User: How can an antibody cover exposed hydrophobic side chains on a β-sheet while also accommodating the charged residues and open backbone beside them? That is the problem at this site on chicken transthyretin.

The target is: APLVSHGSVDSKCPLMVKVLDAVRGSPAANVAVKVFKKAADGTWQDFATGKTTEFGEIHELTTEEQFVEGVYRVEFDTSSYWKGLGLSPFHEYADVVFTANDSGHRHYTIAALLSPFSYSTTAVVSDPQE

The starting Fv is: VH: QVELVQSGAEVKKPGESLKISCKGSGYSFDDYTIGWVRQAPGKGLEWMGEIYPLFDKTEYSPSFQGQVTISADKSISTAYLQWSSLKASDTAMYYCARPGNAPLGTDYWGQGTLVTVSS VL: DIALTQPASVSGSPGQSITISCTGTSSDIGRYNFISWYQQHPGKAPKLMIYENSQRASGVSNRFSGSKSGNTASLTISGLQAEDEADYYCSSYDYIRNILVFGGGTKLTVL

Model: It needs nonpolar packing alongside well-placed polar partners. All structures and binding effects here are computed, not measured. Numbering runs sequentially along each chain, with H: and L: marking the antibody's heavy and light chains; unprefixed residues are the target's.

Initially, H:Phe55 in CDR-H2 lies on a sheet patch formed by Leu20, Ala111, Ala112, Leu113, Thr121 and Thr122. Salt bridges join H:Asp31 to Lys18 and L:Glu52 to Arg24, while H:Thr33 and Gly25 share a backbone hydrogen bond. Each mutant is compared with the template, the best design so far.

User: What does H:F55V do?

Model: Computed binding goes down. Of the whole patch under phenylalanine, valine reaches only Leu113. Neighbouring H:Leu54 picks up Leu20, but the short, branched replacement probably leaves too much uncovered.

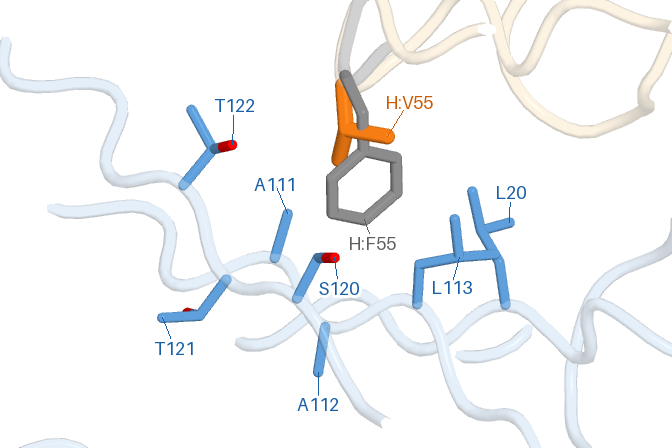
H:F55V is shown by Leu20, Ala111 and Leu113, with the old side chain gray, the new one orange and target residues blue. Each close-up shows one of several predicted models, with close polar atoms joined by dashes; only those that persist from model to model count as bonds in the text.

User: What about H:T33Y, H:L54E and L:F34I together?

Model: This mutant ranks lower. H:Tyr33 keeps the Gly25 backbone bond and touches Arg24, while H:Glu54 adds a salt bridge to Lys18. In CDR-L1, L:Ile34 trades Leu85 for Val23 and Arg24. These contacts look reasonable and do not explain the drop.

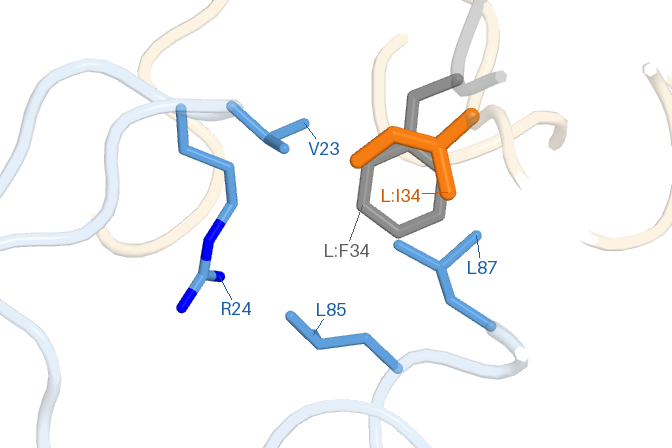
L:F34I is shown with Val23, Arg24, Leu85 and Leu87.

User: And H:F55M with H:K57Y?

Model: The pair ranks lower. Methionine stays on the sheet and reaches Ser120, but loses Leu20 and Ala112. H:Tyr57 meets Leu113, where lysine meets Ser120. A flexible chain may cover the patch less well than a ring, though either replacement could be responsible.

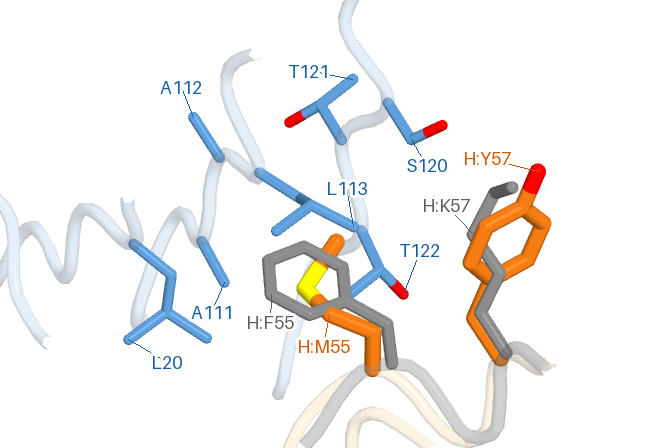
H:F55M and H:K57Y appear beside Leu20, Leu113 and Ser120.

User: How does H:F55Y fare with L:F34M?

Model: Computed binding goes down. H:Tyr55 retains most of the ring's packing and hydrogen-bonds to the backbone of Ala112 and Leu113, while L:Met34 keeps Leu87 but loses Leu85. The new bonds may not repay the cost of stripping water from the hydroxyl, although that effect is not isolated.

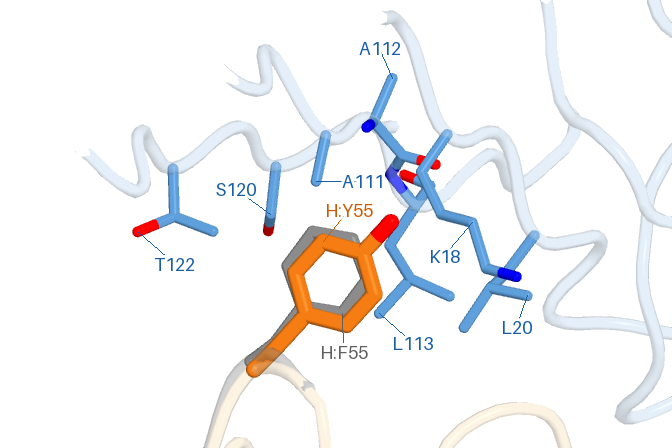
H:F55Y is shown against Leu20, Ala112 and Leu113.

User: What happens with H:D30H?

Model: The ranking is about the same. This CDR-H1 aspartate only grazes Leu20, whereas histidine lies against Leu3 and Val4 and bonds to the Val4 backbone. That terminal stretch may be too mobile to offer much.

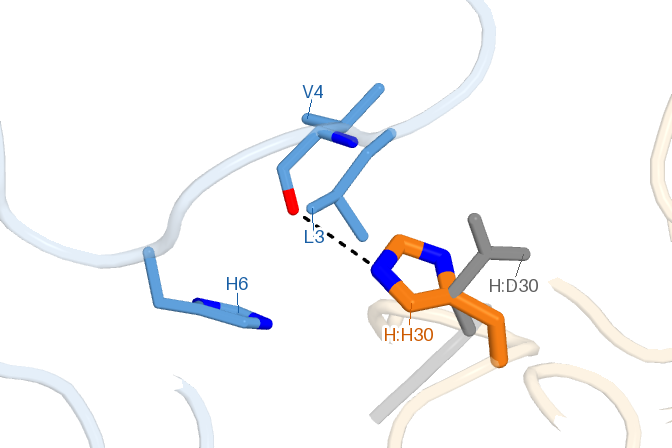
H:D30H appears with Leu3, Val4 and His6.

User: What about H:D31L, L:F34V and L:Y95W?

Model: Computed binding goes down sharply. H:Leu31 gives up the Lys18 salt bridge and instead touches Pro27 and the target's Phe55. L:Val34 loses Leu87 and hardly reaches Leu85, while L:Trp95 in CDR-L3 keeps Pro116 and Phe117. The lost charge pair is a plausible cause, with reduced light-chain packing possibly contributing.

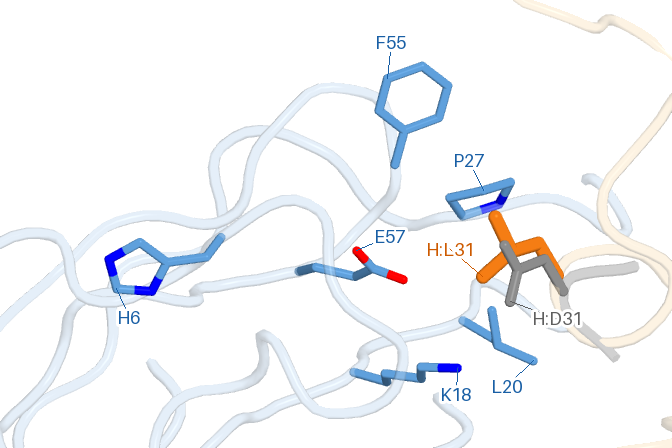
H:D31L is shown among target residues Lys18, Pro27, Phe55 and Glu57.

User: And H:G100N with L:E52D?

Model: Computed binding holds roughly steady. H:Asn100 in CDR-H3 only brushes Ser26, as glycine does. In CDR-L2, the shorter L:Asp52 still pairs with Arg24, so either acid seems able to reach it.

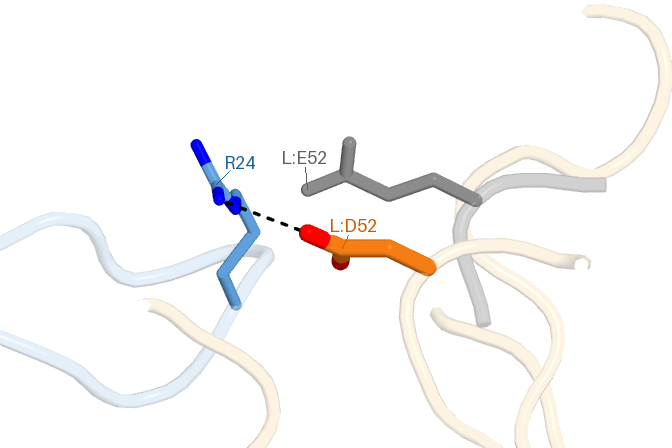
L:E52D is shown beside Arg24.

User: What does H:Y52F do?

Model: It ranks slightly higher and becomes the template. This CDR-H2 ring rests on Ala22 and Leu113 with or without its hydroxyl, and H:Leu54 now touches Leu20. The small gain may reflect a better match to those nonpolar neighbours.

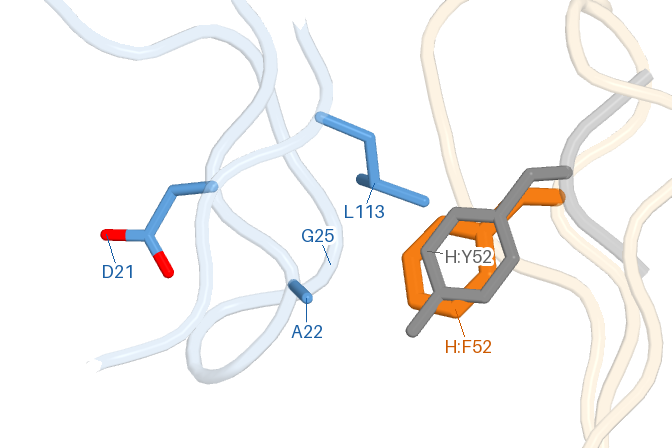
H:Y52F appears with Ala22, Gly25 and Leu113.

User: How about H:N101D?

Model: It ranks about level with the template. The CDR-H3 asparagine has no stable partner, and aspartate touches only Ala1, at the target's presumably flexible end.

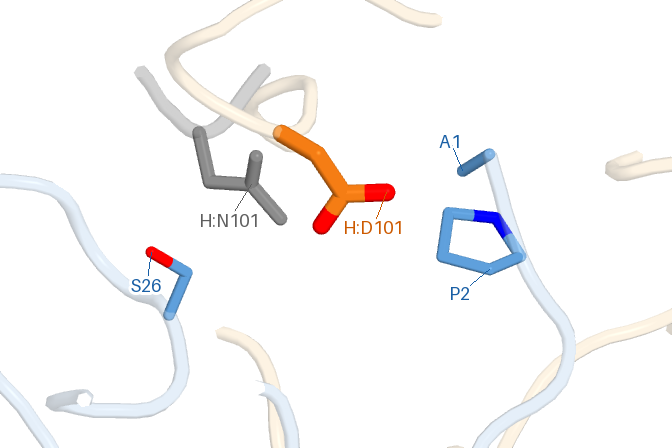
H:N101D is shown with Ala1, Pro2 and Ser26.

User: What comes of H:T33A, H:D107E and L:F34Y?

Model: Computed binding changes little. H:Ala33 preserves the Gly25 backbone bond and packing, and H:Glu107, like the aspartate, makes no lasting contact. L:Tyr34 exchanges packing against Val23 and Leu87 for a bond to the Leu85 backbone. The L:Glu52 salt bridge disappears while H:Leu104 gains Val23 and Arg24, so gains and losses may cancel.

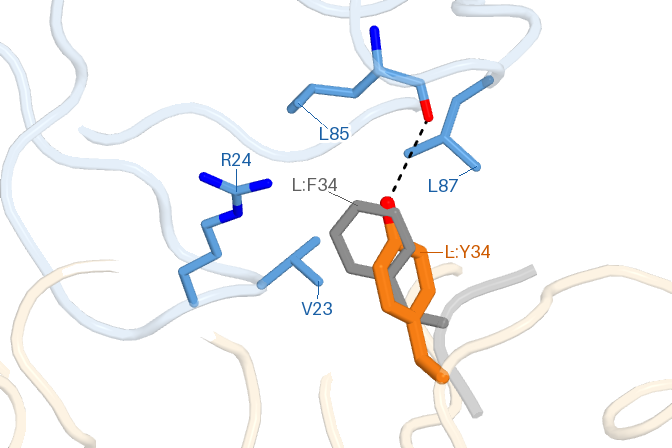
L:F34Y appears among Val23, Arg24, Leu85 and Leu87.

User: And H:T33A with H:N101Y?

Model: Computed binding goes up, and both replacements enter the template. Alanine holds Gly25 just as threonine does, and H:Tyr101 finds no consistent partner. Elsewhere, L:Asn98 adds a hydrogen bond to Ser118. The contacts offer little explanation, and neither replacement can take the credit alone.

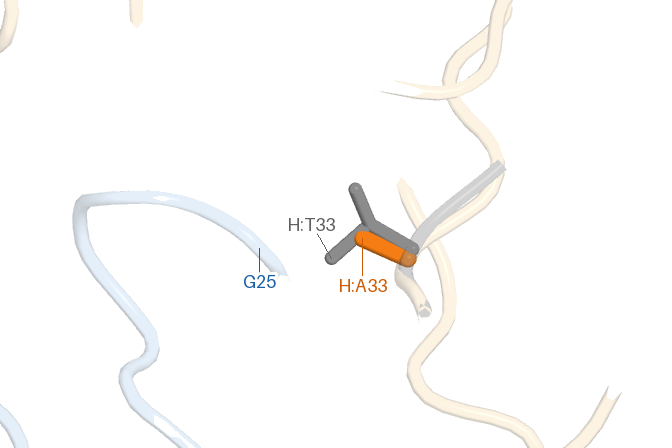
H:T33A is shown beside Gly25.

User: What about L:Y32H with L:Y95L?

Model: The mutant ranks about the same. In CDR-L1, contact shifts from Ser88 to Leu87 with histidine. L:Leu95 keeps Pro116 but loses Phe117, suggesting that an aromatic ring there is dispensable.

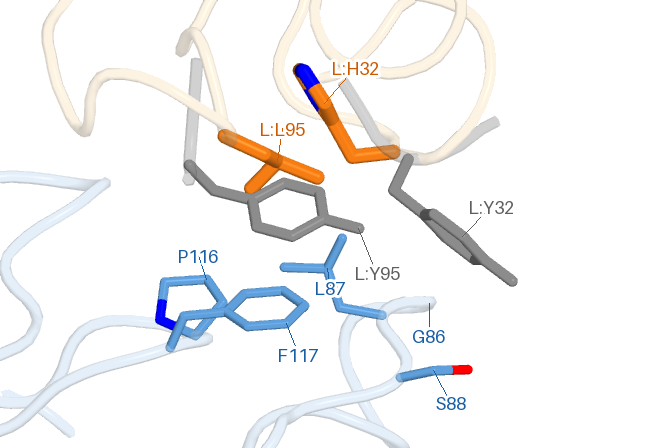
L:Y32H and L:Y95L appear with Leu87, Ser88, Pro116 and Phe117.

User: How do H:P99E and L:Y95S fare?

Model: There is little change in computed binding. H:Glu99 only skims Arg24 and Gly25, where proline sits against both, and L:Ser95 lets go of Pro116 and Phe117. Either those contacts matter little, or new hydrogen bonds from H:Ser28 and H:Asp31 to His6 compensate.

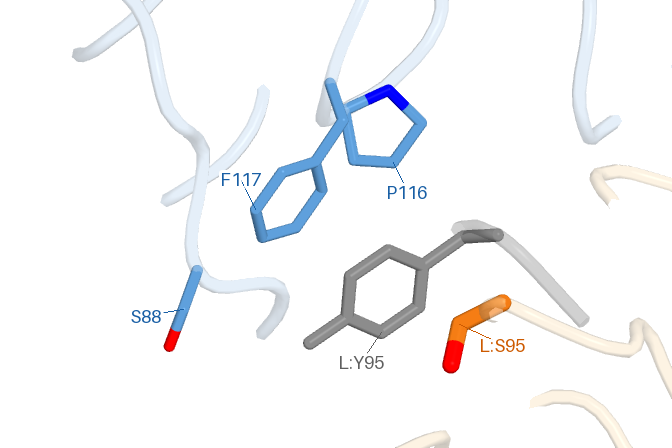
L:Y95S is shown with Ser88, Pro116 and Phe117.

User: And H:F52H with L:Y95L?

Model: This pair roughly ties with the template. H:His52 loses Gly25 but keeps Ala22 and Leu113, so a more polar ring appears tolerable in this combination. L:Leu95 touches Leu87 instead of Pro116 and Phe117.

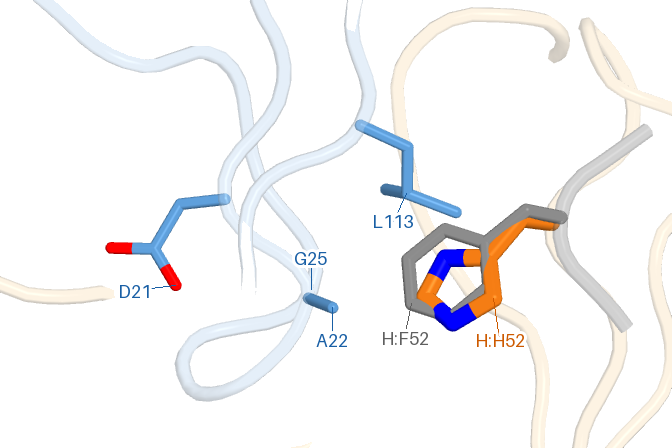
H:F52H appears beside Ala22, Gly25 and Leu113.

User: What does H:F55L do with L:F34W?

Model: Computed binding stays about level. H:Leu55 retains Leu113, Thr121 and Thr122 and adds Ser120, but loses Leu20, Ala111 and Ala112. H:Leu54 takes over Ala111, and the larger L:Trp34 adds Leu85 to Val23 and Leu87. Leucine may be an adequate hydrophobic substitute, or tryptophan may offset its cost.

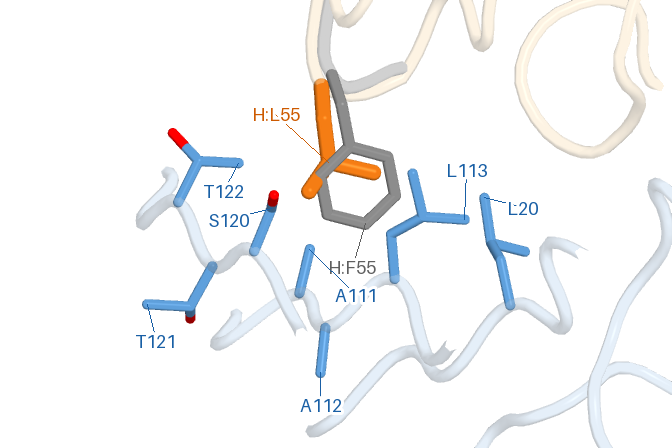
H:F55L is shown by Leu20, Leu113, Thr121 and Thr122.

User: What about H:A102G, H:P103H and L:N98E?

Model: The mutant ranks higher, and all three replacements join the template. Where alanine merely grazes Arg24, H:Gly102 hydrogen-bonds through its backbone to Arg24 and Ser26, and nearby H:Tyr101 now meets Pro27. H:His103 just brushes Arg24, while L:Glu98 loses asparagine's bonds to Ser115 and Ser118. Adding glycine and removing proline may let CDR-H3 settle closer, but the individual contributions are unresolved.

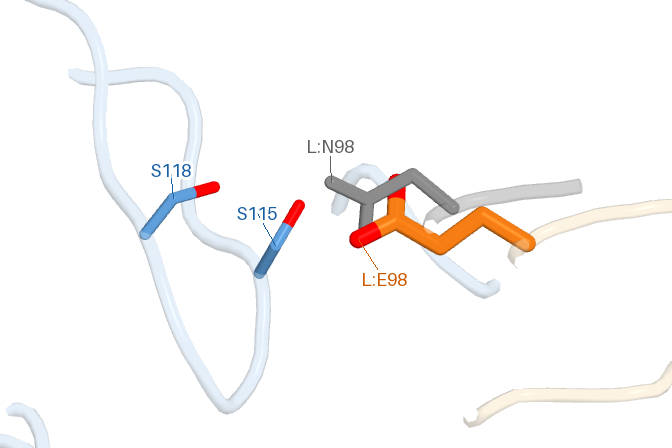
L:N98E is shown with Ser115 and Ser118.

User: How about H:A33K, H:F52D and L:E98S?

Model: Computed binding goes down steeply. H:Asp52 keeps Leu113 but loses Ala22 and Gly25. H:Lys33 retains Gly25 and adds bonds to the backbone of Ala22 and Val23, while L:Ser98 loses an already marginal contact. Removing the ring and placing two charges against a largely nonpolar surface probably costs more than those bonds return.

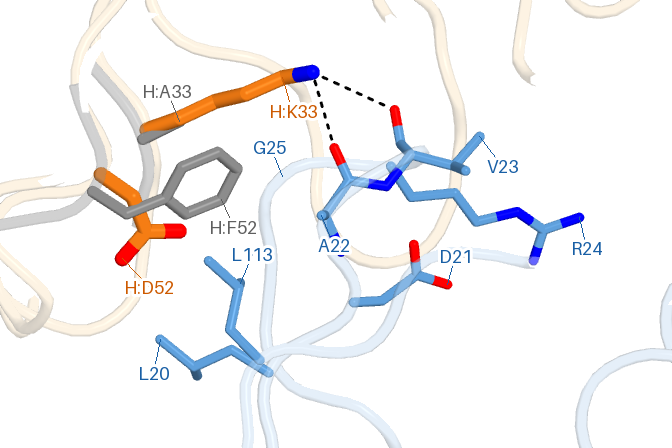
H:A33K and H:F52D appear with Ala22, Val23, Gly25 and Leu113.

User: And H:F52L, H:F55S and L:Y93K?

Model: This mutant ranks far lower. In the template, H:Phe52 covers Ala22, Gly25 and Leu113, H:Phe55 covers the sheet patch, and L:Tyr93 touches Val23. The mutant cannot be placed reliably on the target, so its contacts are unknown. Losing all three rings plausibly dismantles the hydrophobic centre of the interface.

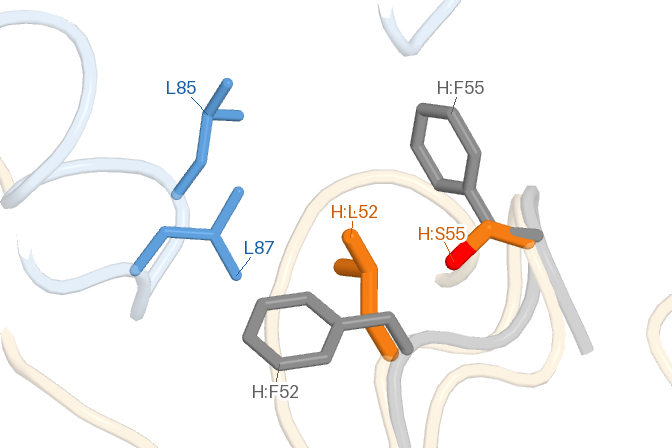
H:F55S and H:F52L are shown with Leu85 and Leu87, with the old binder overlaid on the new pose.

User: Which design comes out best overall?

Model: The template carrying H:T33A, H:Y52F, H:N101Y, H:A102G, H:P103H and L:N98E. It ranks far higher than the start, and its interface is predicted with confidence.

Its sequence is: VH: QVELVQSGAEVKKPGESLKISCKGSGYSFDDYAIGWVRQAPGKGLEWMGEIFPLFDKTEYSPSFQGQVTISADKSISTAYLQWSSLKASDTAMYYCARPGYGHLGTDYWGQGTLVTVSS VL: DIALTQPASVSGSPGQSITISCTGTSSDIGRYNFISWYQQHPGKAPKLMIYENSQRASGVSNRFSGSKSGNTASLTISGLQAEDEADYYCSSYDYIREILVFGGGTKLTVL

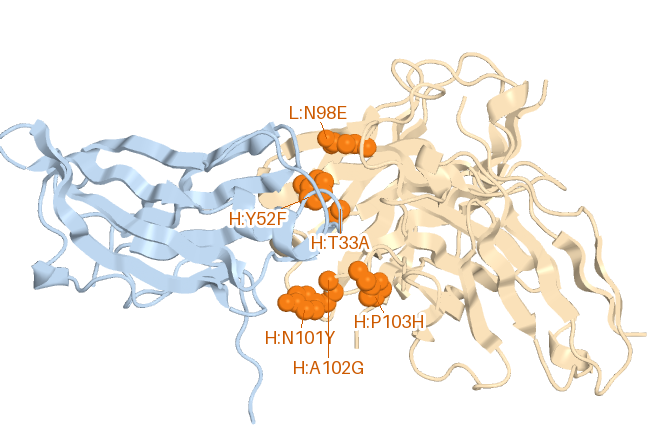
The whole final complex shows the target in pale blue and the binder in pale orange, with side chains that differ from the start as orange spheres.

User: What does this target want from a binder?

Model: The predictions favor a nonpolar centre, with H:Phe55 spanning the patch around Leu20 and Leu113, and H:Phe52 against Ala22. H:Leu55 and H:His52 are tolerated in the combinations seen, without improving on phenylalanine.

Around that centre, the favored design pairs H:Asp31 with Lys18 and uses the backbones of two small residues, H:Ala33 and H:Gly102, to bond to the stretch from Arg24 to Ser26. H:Tyr101 adds packing against Pro27 and Glu54. Support for these choices comes from combined replacements. The light-chain edge looks more permissive, particularly at L:Tyr95.

The predictions argue against a small side chain in place of H:Phe55 and, less directly, against removing the H:Asp31 charge or introducing charges at H:Ala33 and H:Phe52. Extra hydrogen bonds or contacts with the target's N-terminal tail do not reliably raise computed binding.